The target is a polymerase beta nucleotidyltransferase domain-containing protein from Bacillota: MENTGIKPQVIHEICHLAEQYGIDKVILFGSRARGDYKRVSDIDLAVSGKDVVRFALDVEEETSTLLKFDVVDLNSAMQQELRDSIAAEGRVLYEKI

The starting binder is a nanobody: DVQLVESGGGLVQPGGSLRLSCAASGFTSSIKKWGWFRQAPGKEREFIGAIKWRDGSTFYAVSVKGRFTISRDNSKNTLYLQMNSLRPEDTAVYYCAAKAYDYSLGRNELYWGQGTLVTVSS

Computed backbone of the complex, before any changes:
């Protein structure tokens, strides 16, 4: 995943955790998806699947980064502006086959 | 909440070694990851390395891997950064940082120390 500032190892760890918790899709959005991130910018993920809560906890605790994660559940209520932003700029990191 | 205080910075010659310490106080049991950043003059703050508190595993930035080693002393609530084979480009203010659960905010936050200056020069 080019121009996100996220190390490939961290992306692999996110995908492994997604599989472990029955996640269907992980979408990167926000500044790292746009490419205008700062080195300490948060990692913004929009996620759908079975155990989003445990997934969100474990990306914070188990990945090889000190960056903060902001995980939103695609199946929860959210402002239309946020949903439109994810659709327009989101980049898929993981999708269950 | 967590307070972090760095120490051990100073002037060192190229090729030399230096050990930094970071003492933690407050709700230290809430720490999940604990590590180091640095900021050279005119540059963005950059990640150096960290330790995962639960299992003790470490991870490092490519620029310092093999030269820097992170360790901890749980009995003293202290994190260490051993810096070997120092280069002039390692000159920076070094910051301790801890990712810990903040009970008042209900989420993980990243806490910072004040920084300690390391100068690598002949």

Residues are numbered sequentially along each chain, not by an antibody scheme. All structures and binding outcomes here are computed predictions, with no measurements behind them.

The site comprises an acidic helical stretch of the target (Glu60 to Glu62), the following loop (Thr63 to Lys68) and a second loop carrying Arg39. At the start, binder Lys32, Lys33, Lys52, Arg54 and Lys99 face the acidic stretch, while binder Phe37, Phe47 and Ala50 gather around target Leu66. Binder Glu46 and Glu109 form salt bridges with target Arg39 and Lys68, respectively.

## Design 1

The binder takes four changes: lysine 33 to glutamate, arginine 54 to lysine, phenylalanine 59 to threonine and leucine 110 to valine. Lys33 hydrogen-bonds to the target backbone, Arg54 pairs with target Glu61 and Glu62, Phe59 rests on target Ser64 and Thr65, and Leu110 grazes target Leu66 and Lys68.

The predicted effect is much weaker binding than the starting design's. No reliable pose emerges. A new negative charge beside the acidic helix may be responsible, but no change is isolated.

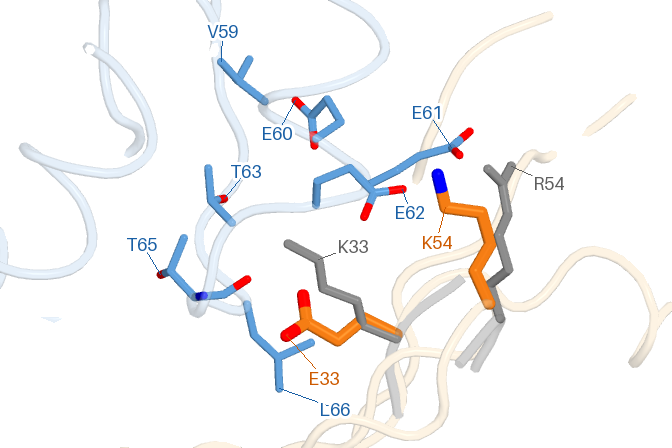
Lysine 33 to glutamate and arginine 54 to lysine, overlaid on the earlier pose near target Glu60 to Thr63, with old side chains gray, new ones orange and target residues blue. In every panel, a dashed line is a polar contact in that particular model; the description keeps to bonds found in a majority of the models.

## Design 2

The single change is lysine 32 to leucine in CDR1, where the lysine lies against target Glu61.

If this change were made, binding would probably improve, and it is carried forward. Leu32 keeps the contact, binder Lys99 gains a hydrogen bond to the backbone of target Glu60, and binder Leu110 settles against target Lys68. The old lysine makes no salt bridge, so nonpolar packing may matter more here than charge.

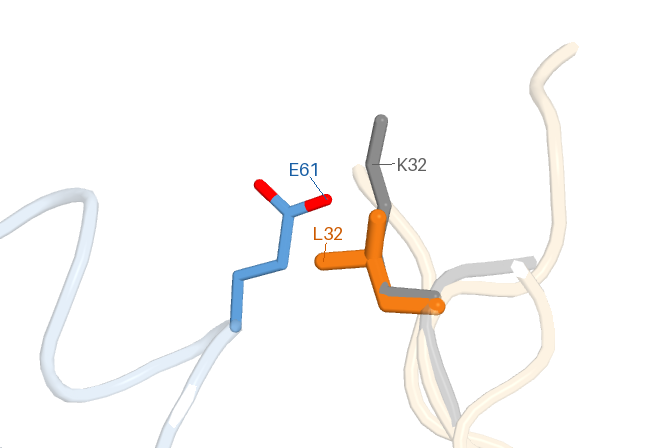
Lysine 32 to leucine, beside target Glu61.

## Design 3

This design changes glutamate 109 to tryptophan in CDR3, replacing the salt-bridge partner of target Lys68.

Next to the best design so far, the variant is predicted to bind far worse. It cannot be placed with confidence, so contacts offer no explanation. The bulky indole may simply not fit beside the target loop.

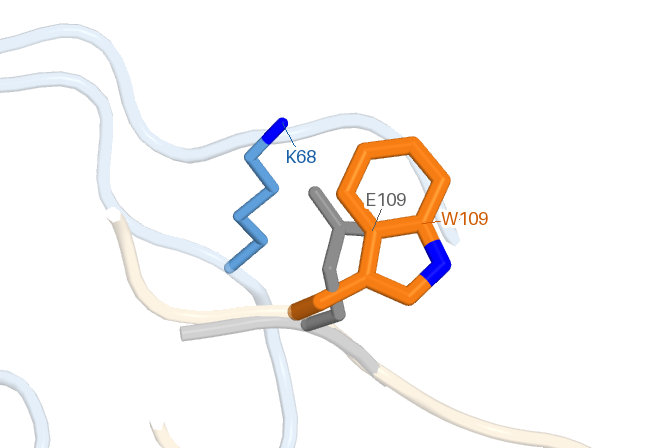
Glutamate 109 to tryptophan, beside target Lys68.

## Design 4

The changes are alanine 50 to methionine, arginine 54 to phenylalanine and phenylalanine 59 to histidine in CDR2, plus glutamate 109 to tryptophan. On the target, Ala50 touches Leu66, Arg54 pairs with Glu61 and Glu62, Phe59 covers Ser64 and Thr65, and Glu109 pairs with Lys68.

The expected effect is that binding gets much weaker. There is no dependable pose. Trp109 is damaging by itself in design 3, so the CDR2 changes cannot be judged.

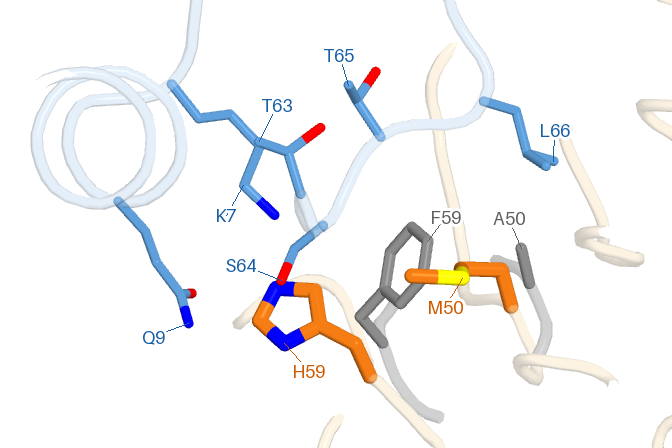
Phenylalanine 59 to histidine and alanine 50 to methionine, with target Lys7, Gln9 and Thr63 to Leu66.

## Design 5

Changing lysine 52 to alanine removes a CDR2 side chain that hydrogen-bonds to the backbone of target Glu62.

With this change, binding would probably stay about the same, and it is not kept. Ala52 makes no lasting contact, and binder Lys33 loses a hydrogen bond to target Thr63. These bonds seem to add little, perhaps because water can replace them.

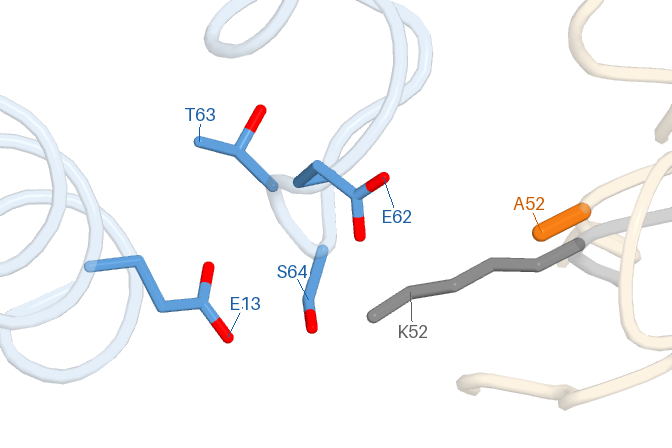
Lysine 52 to alanine, with target Glu13 and Glu62 to Ser64.

## Design 6

This design combines leucine 32 to isoleucine, lysine 33 to threonine, arginine 107 to glutamate and asparagine 108 to tyrosine. Leu32 touches target Glu61, and Lys33 bonds to the backbone of target Glu60, Thr63 and Thr65. Arg107 sits near the like charge of target Lys68, and Asn108 touches target Glu60.

Compared with the best design so far, the variant is predicted to bind better, and all four changes are carried forward. Ile32 and Tyr108 each lie against target Glu60 and Glu61, with Tyr108 hydrogen-bonding to the latter. Thr33 gives up the backbone bonds but still touches target Leu66, while Glu107 has no stable partner. Broader helix packing and relief of charge repulsion may both contribute.

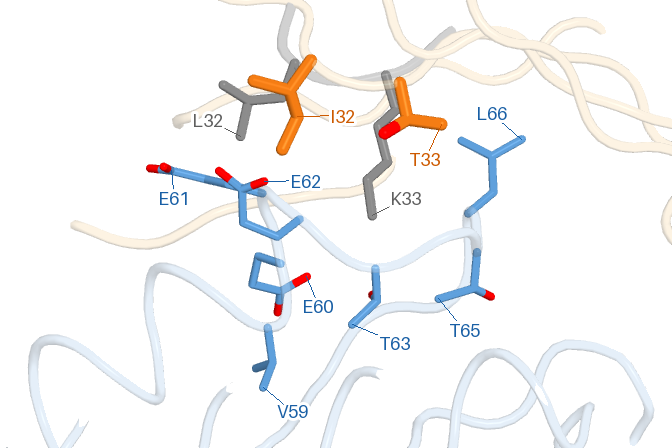
Lysine 33 to threonine and leucine 32 to isoleucine, with target Val59 to Thr63, Thr65 and Leu66.

## Design 7

The changes are isoleucine 32 to arginine, tryptophan 34 to leucine, glycine 35 to tyrosine and glutamate 109 to tryptophan. Ile32 contacts target Glu60 and Glu61, Trp34 and Gly35 only brush target Leu66, and Glu109 pairs with target Lys68.

The computed result is far weaker binding. No trustworthy pose is found, and Trp109 could again account for the loss, leaving the effect of the CDR1 changes unknown.

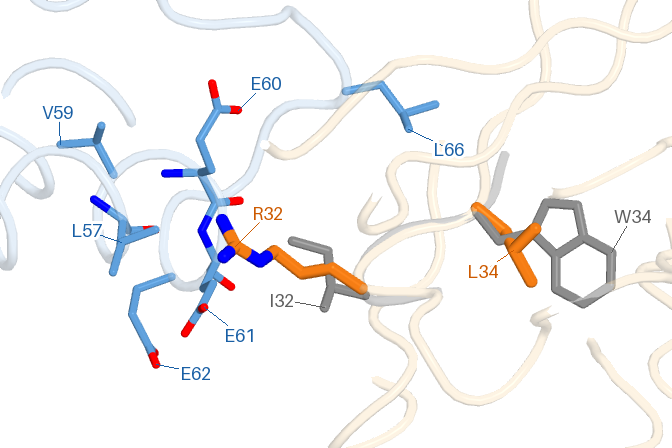
Isoleucine 32 to arginine and tryptophan 34 to leucine, overlaid on the earlier pose near target Leu57, Val59 to Glu62 and Leu66.

## Design 8

Here the changes are isoleucine 32 to arginine, threonine 33 to isoleucine, tyrosine 108 to serine and glutamate 109 to glycine. Ile32 and Tyr108 cover target Glu60 and Glu61, Thr33 meets target Leu66, and Glu109 pairs with target Lys68.

If these changes were made, binding would probably be severely compromised. The pose is too uncertain to show contacts. Replacing two residues that cover the helix at once is one plausible cause.

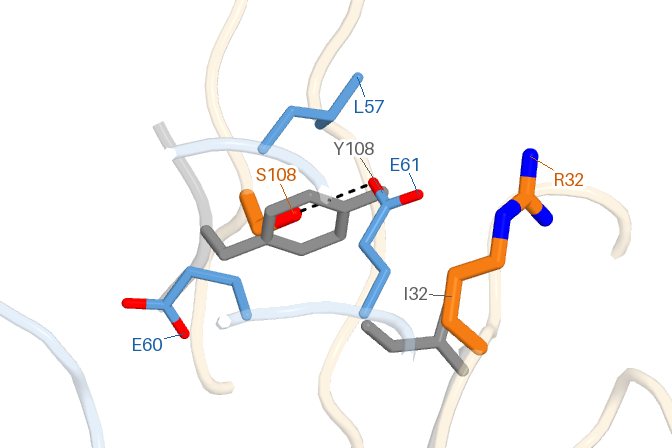
Tyrosine 108 to serine and isoleucine 32 to arginine, with target Leu57, Glu60 and Glu61.

## Design 9

This design changes isoleucine 32 to proline, phenylalanine 59 to tyrosine, tyrosine 101 to lysine and tyrosine 108 to phenylalanine. Ile32 and Tyr108 sit on the target helix and Phe59 on target Ser64 and Thr65, while Tyr101 has no consistent contact.

Next to the best design so far, the variant is expected to bind much worse. Pro32 loses the helix contact, and Phe108 keeps its packing but not the hydrogen bond to target Glu61. These losses may outweigh new backbone-mediated bonds from Tyr59 to target Thr65 and from Phe108 to target Lys68. Lys101 only grazes target Leu57.

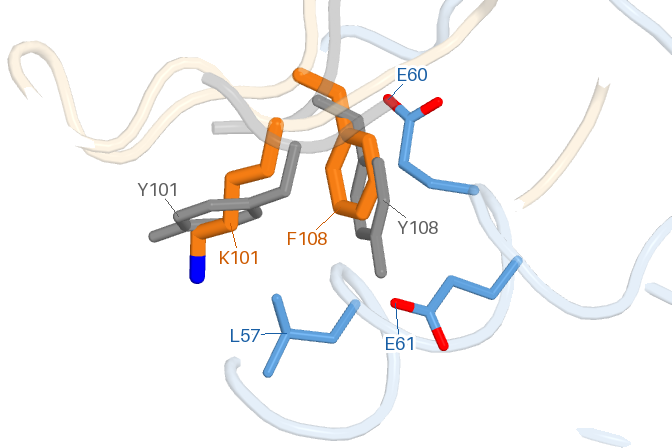
Tyrosine 108 to phenylalanine and tyrosine 101 to lysine, with target Leu57, Glu60 and Glu61.

## Design 10

The changes are threonine 33 to isoleucine, leucine 105 to glycine, tyrosine 108 to serine and glutamate 109 to alanine. Thr33, Tyr108 and Glu109 engage the target's Leu66, acidic helix and Lys68, respectively, while Leu105 has no regular partner.

The modelled effect is that binding gets weaker. Ile33 still meets target Leu66, Gly105 stays unengaged, and Ala109 scarcely reaches target Lys68. Ser108 hydrogen-bonds to target Glu60 but lacks the ring's packing, a possible source of the decline. Elsewhere, binder Lys52 and Tyr101 gain hydrogen bonds, and binder Glu46 loses its salt bridge.

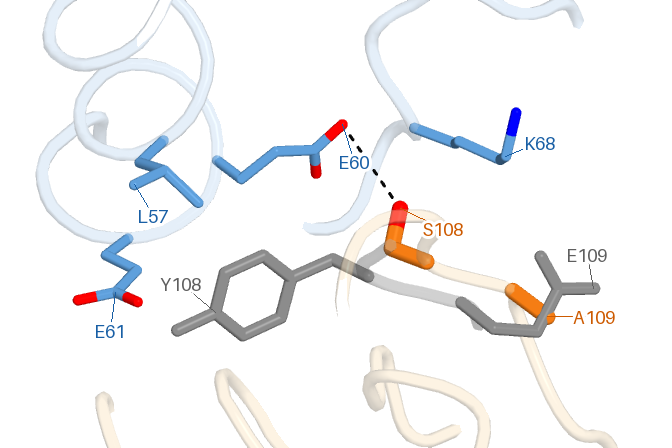
Tyrosine 108 to serine and glutamate 109 to alanine, with target Leu57, Glu60, Glu61 and Lys68.

## Design 11

The change is arginine 54 to lysine, at a position now forming a salt bridge with target Glu62.

If it were made, binding would probably be little affected, and arginine stays. Lys54 makes only glancing contact with target Glu62, suggesting that the salt bridge contributes little.

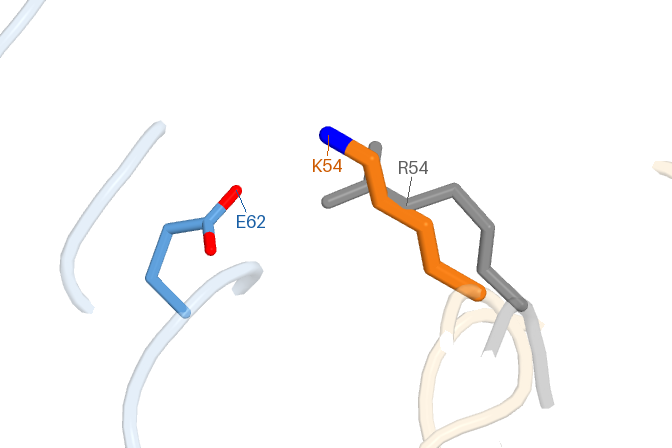
Arginine 54 to lysine, beside target Glu62.

## Design 12

This design changes threonine 33 to asparagine, where the threonine rests against target Leu66.

Relative to the best design so far, the variant is predicted to bind worse. Asn33 keeps that contact and bonds to the backbone of target Thr65, while binder Lys52 gains a bond to target Ser64. These contacts do not explain the decline, although an amide may suit the neighboring leucine less than threonine's methyl group does.

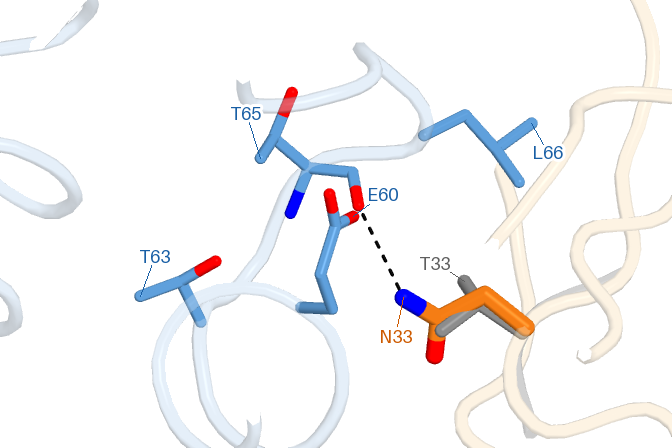
Threonine 33 to asparagine, with target Glu60, Thr63, Thr65 and Leu66.

## Design 13

The change is leucine 110 to phenylalanine in CDR3, where the leucine lies along target Lys68.

The expected effect is much weaker binding. Phe110 contacts target Leu66 instead. The larger, rigid ring may crowd the residues around that leucine while leaving target Lys68 less supported.

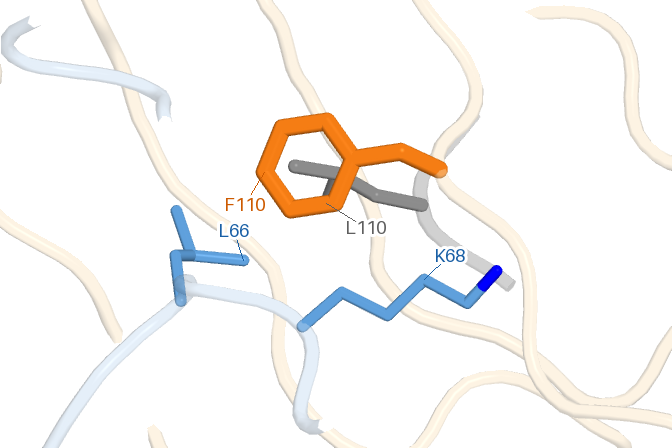
Leucine 110 to phenylalanine, with target Leu66 and Lys68.

## Design 14

The changes are lysine 52 to alanine, lysine 99 to threonine, glutamate 107 to alanine and tyrosine 108 to phenylalanine. Lys99 forms a salt bridge with target Glu60, touches target Leu66 and bonds to the backbone of target Glu60, Thr65 and Leu67. Lys52 and Tyr108 hydrogen-bond to the target helix, and Glu107 has no lasting contact.

With these changes, binding would probably be greatly impaired. No credible pose results. Losing the Lys99 network is a reasonable explanation, though the missing Tyr108 hydroxyl could also matter.

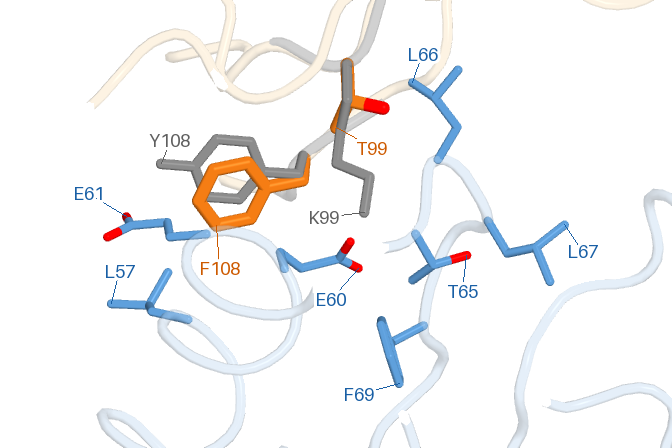
Lysine 99 to threonine and tyrosine 108 to phenylalanine, overlaid on the earlier pose near target Glu60, Glu61 and Thr65 to Leu67.

## Design 15

This design changes arginine 54 to histidine, again replacing the partner of target Glu62.

Next to the best design so far, the variant is predicted to bind about equally well, and it is not adopted. His54 holds no stable contact, further evidence that this salt bridge is dispensable.

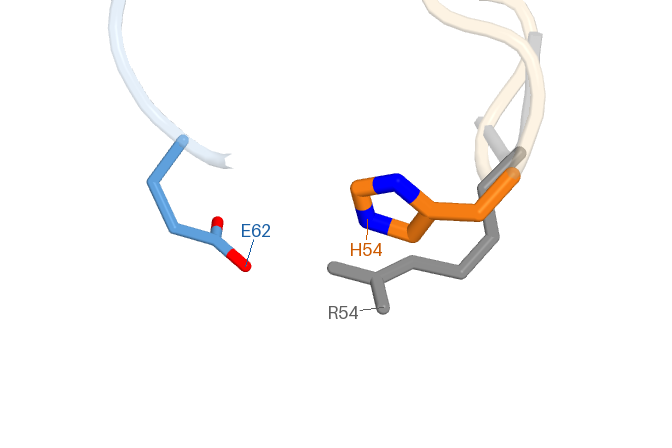
Arginine 54 to histidine, beside target Glu62.

## Design 16

The change is alanine 97 to valine at the base of CDR3, where the alanine hardly reaches target Leu66.

The predicted effect is that binding gets stronger, and the change is carried forward. Val97 packs against target Leu66, plausibly filling spare room with its added methyl groups. This apparently outweighs the loss of binder Ala50's contact with that leucine and of binder Glu46's salt bridge to target Arg39.

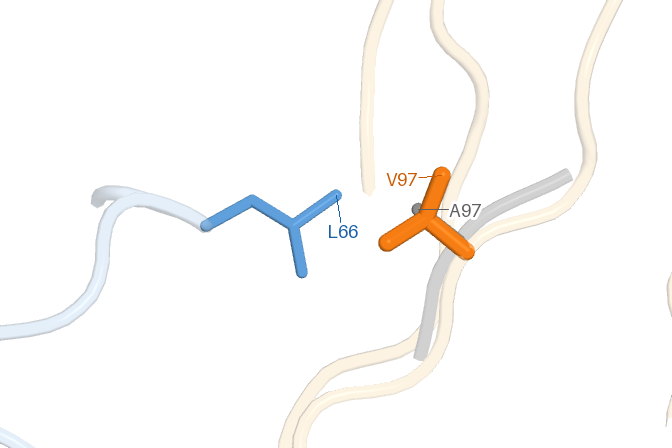
Alanine 97 to valine, beside target Leu66.

## Design 17

Changing glutamate 109 to glutamine neutralizes the partner of target Lys68 while preserving its size.

If this change were made, binding would probably be essentially untouched, and glutamate stays. Gln109 only brushes target Lys68. The charge therefore seems unnecessary, which points to bulk as the problem with tryptophan.

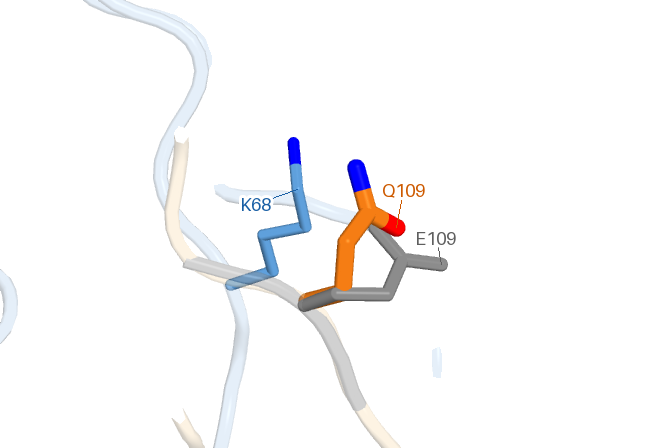
Glutamate 109 to glutamine, beside target Lys68.

## Overall best design

Design 16 is the overall best: DVQLVESGGGLVQPGGSLRLSCAASGFTSSIITWGWFRQAPGKEREFIGAIKWRDGSTFYAVSVKGRFTISRDNSKNTLYLQMNSLRPEDTAVYYCVAKAYDYSLGEYELYWGQGTLVTVSS

It differs from the start by lysine 32 to isoleucine, lysine 33 to threonine, alanine 97 to valine, arginine 107 to glutamate and asparagine 108 to tyrosine. It is predicted to bind far better than the starting binder, with moderate confidence in the modelled interface.

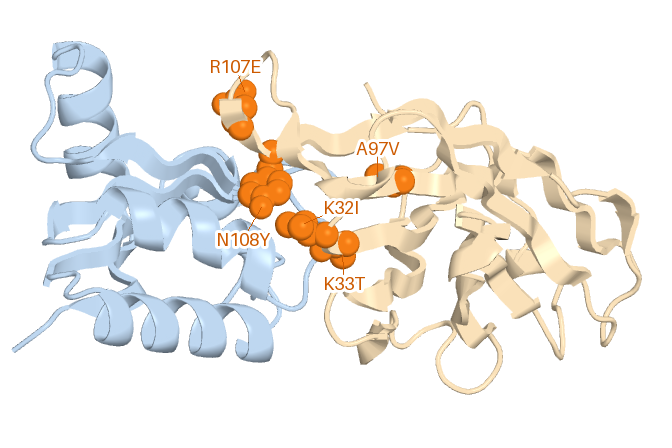
The final complex, with the target pale blue, the binder pale orange and side chains that differ from the start as orange spheres.

## What the target wants

The predictions favor a snug, largely nonpolar pocket around target Leu66, built from binder Thr33, Phe37, Phe47 and Val97, with Phe59 covering the adjacent loop residues. On the acidic helix they favor packing over simply supplying positive charge: leucine or isoleucine at binder position 32 and, on evidence from combined changes only, tyrosine at 108. Binder Lys99, which ties target Glu60 to the loop backbone, appears worth keeping, although it is never changed alone.

Beside target Lys68, the predictions favor leucine at binder position 110 and glutamate or glutamine at 109. They argue against phenylalanine at 110, tryptophan at 109 and asparagine at 33. The polar contacts of binder positions 52, 54 and 109 can each be lost at little predicted cost, so side-chain fit appears a better guide here than extra hydrogen bonds or salt bridges.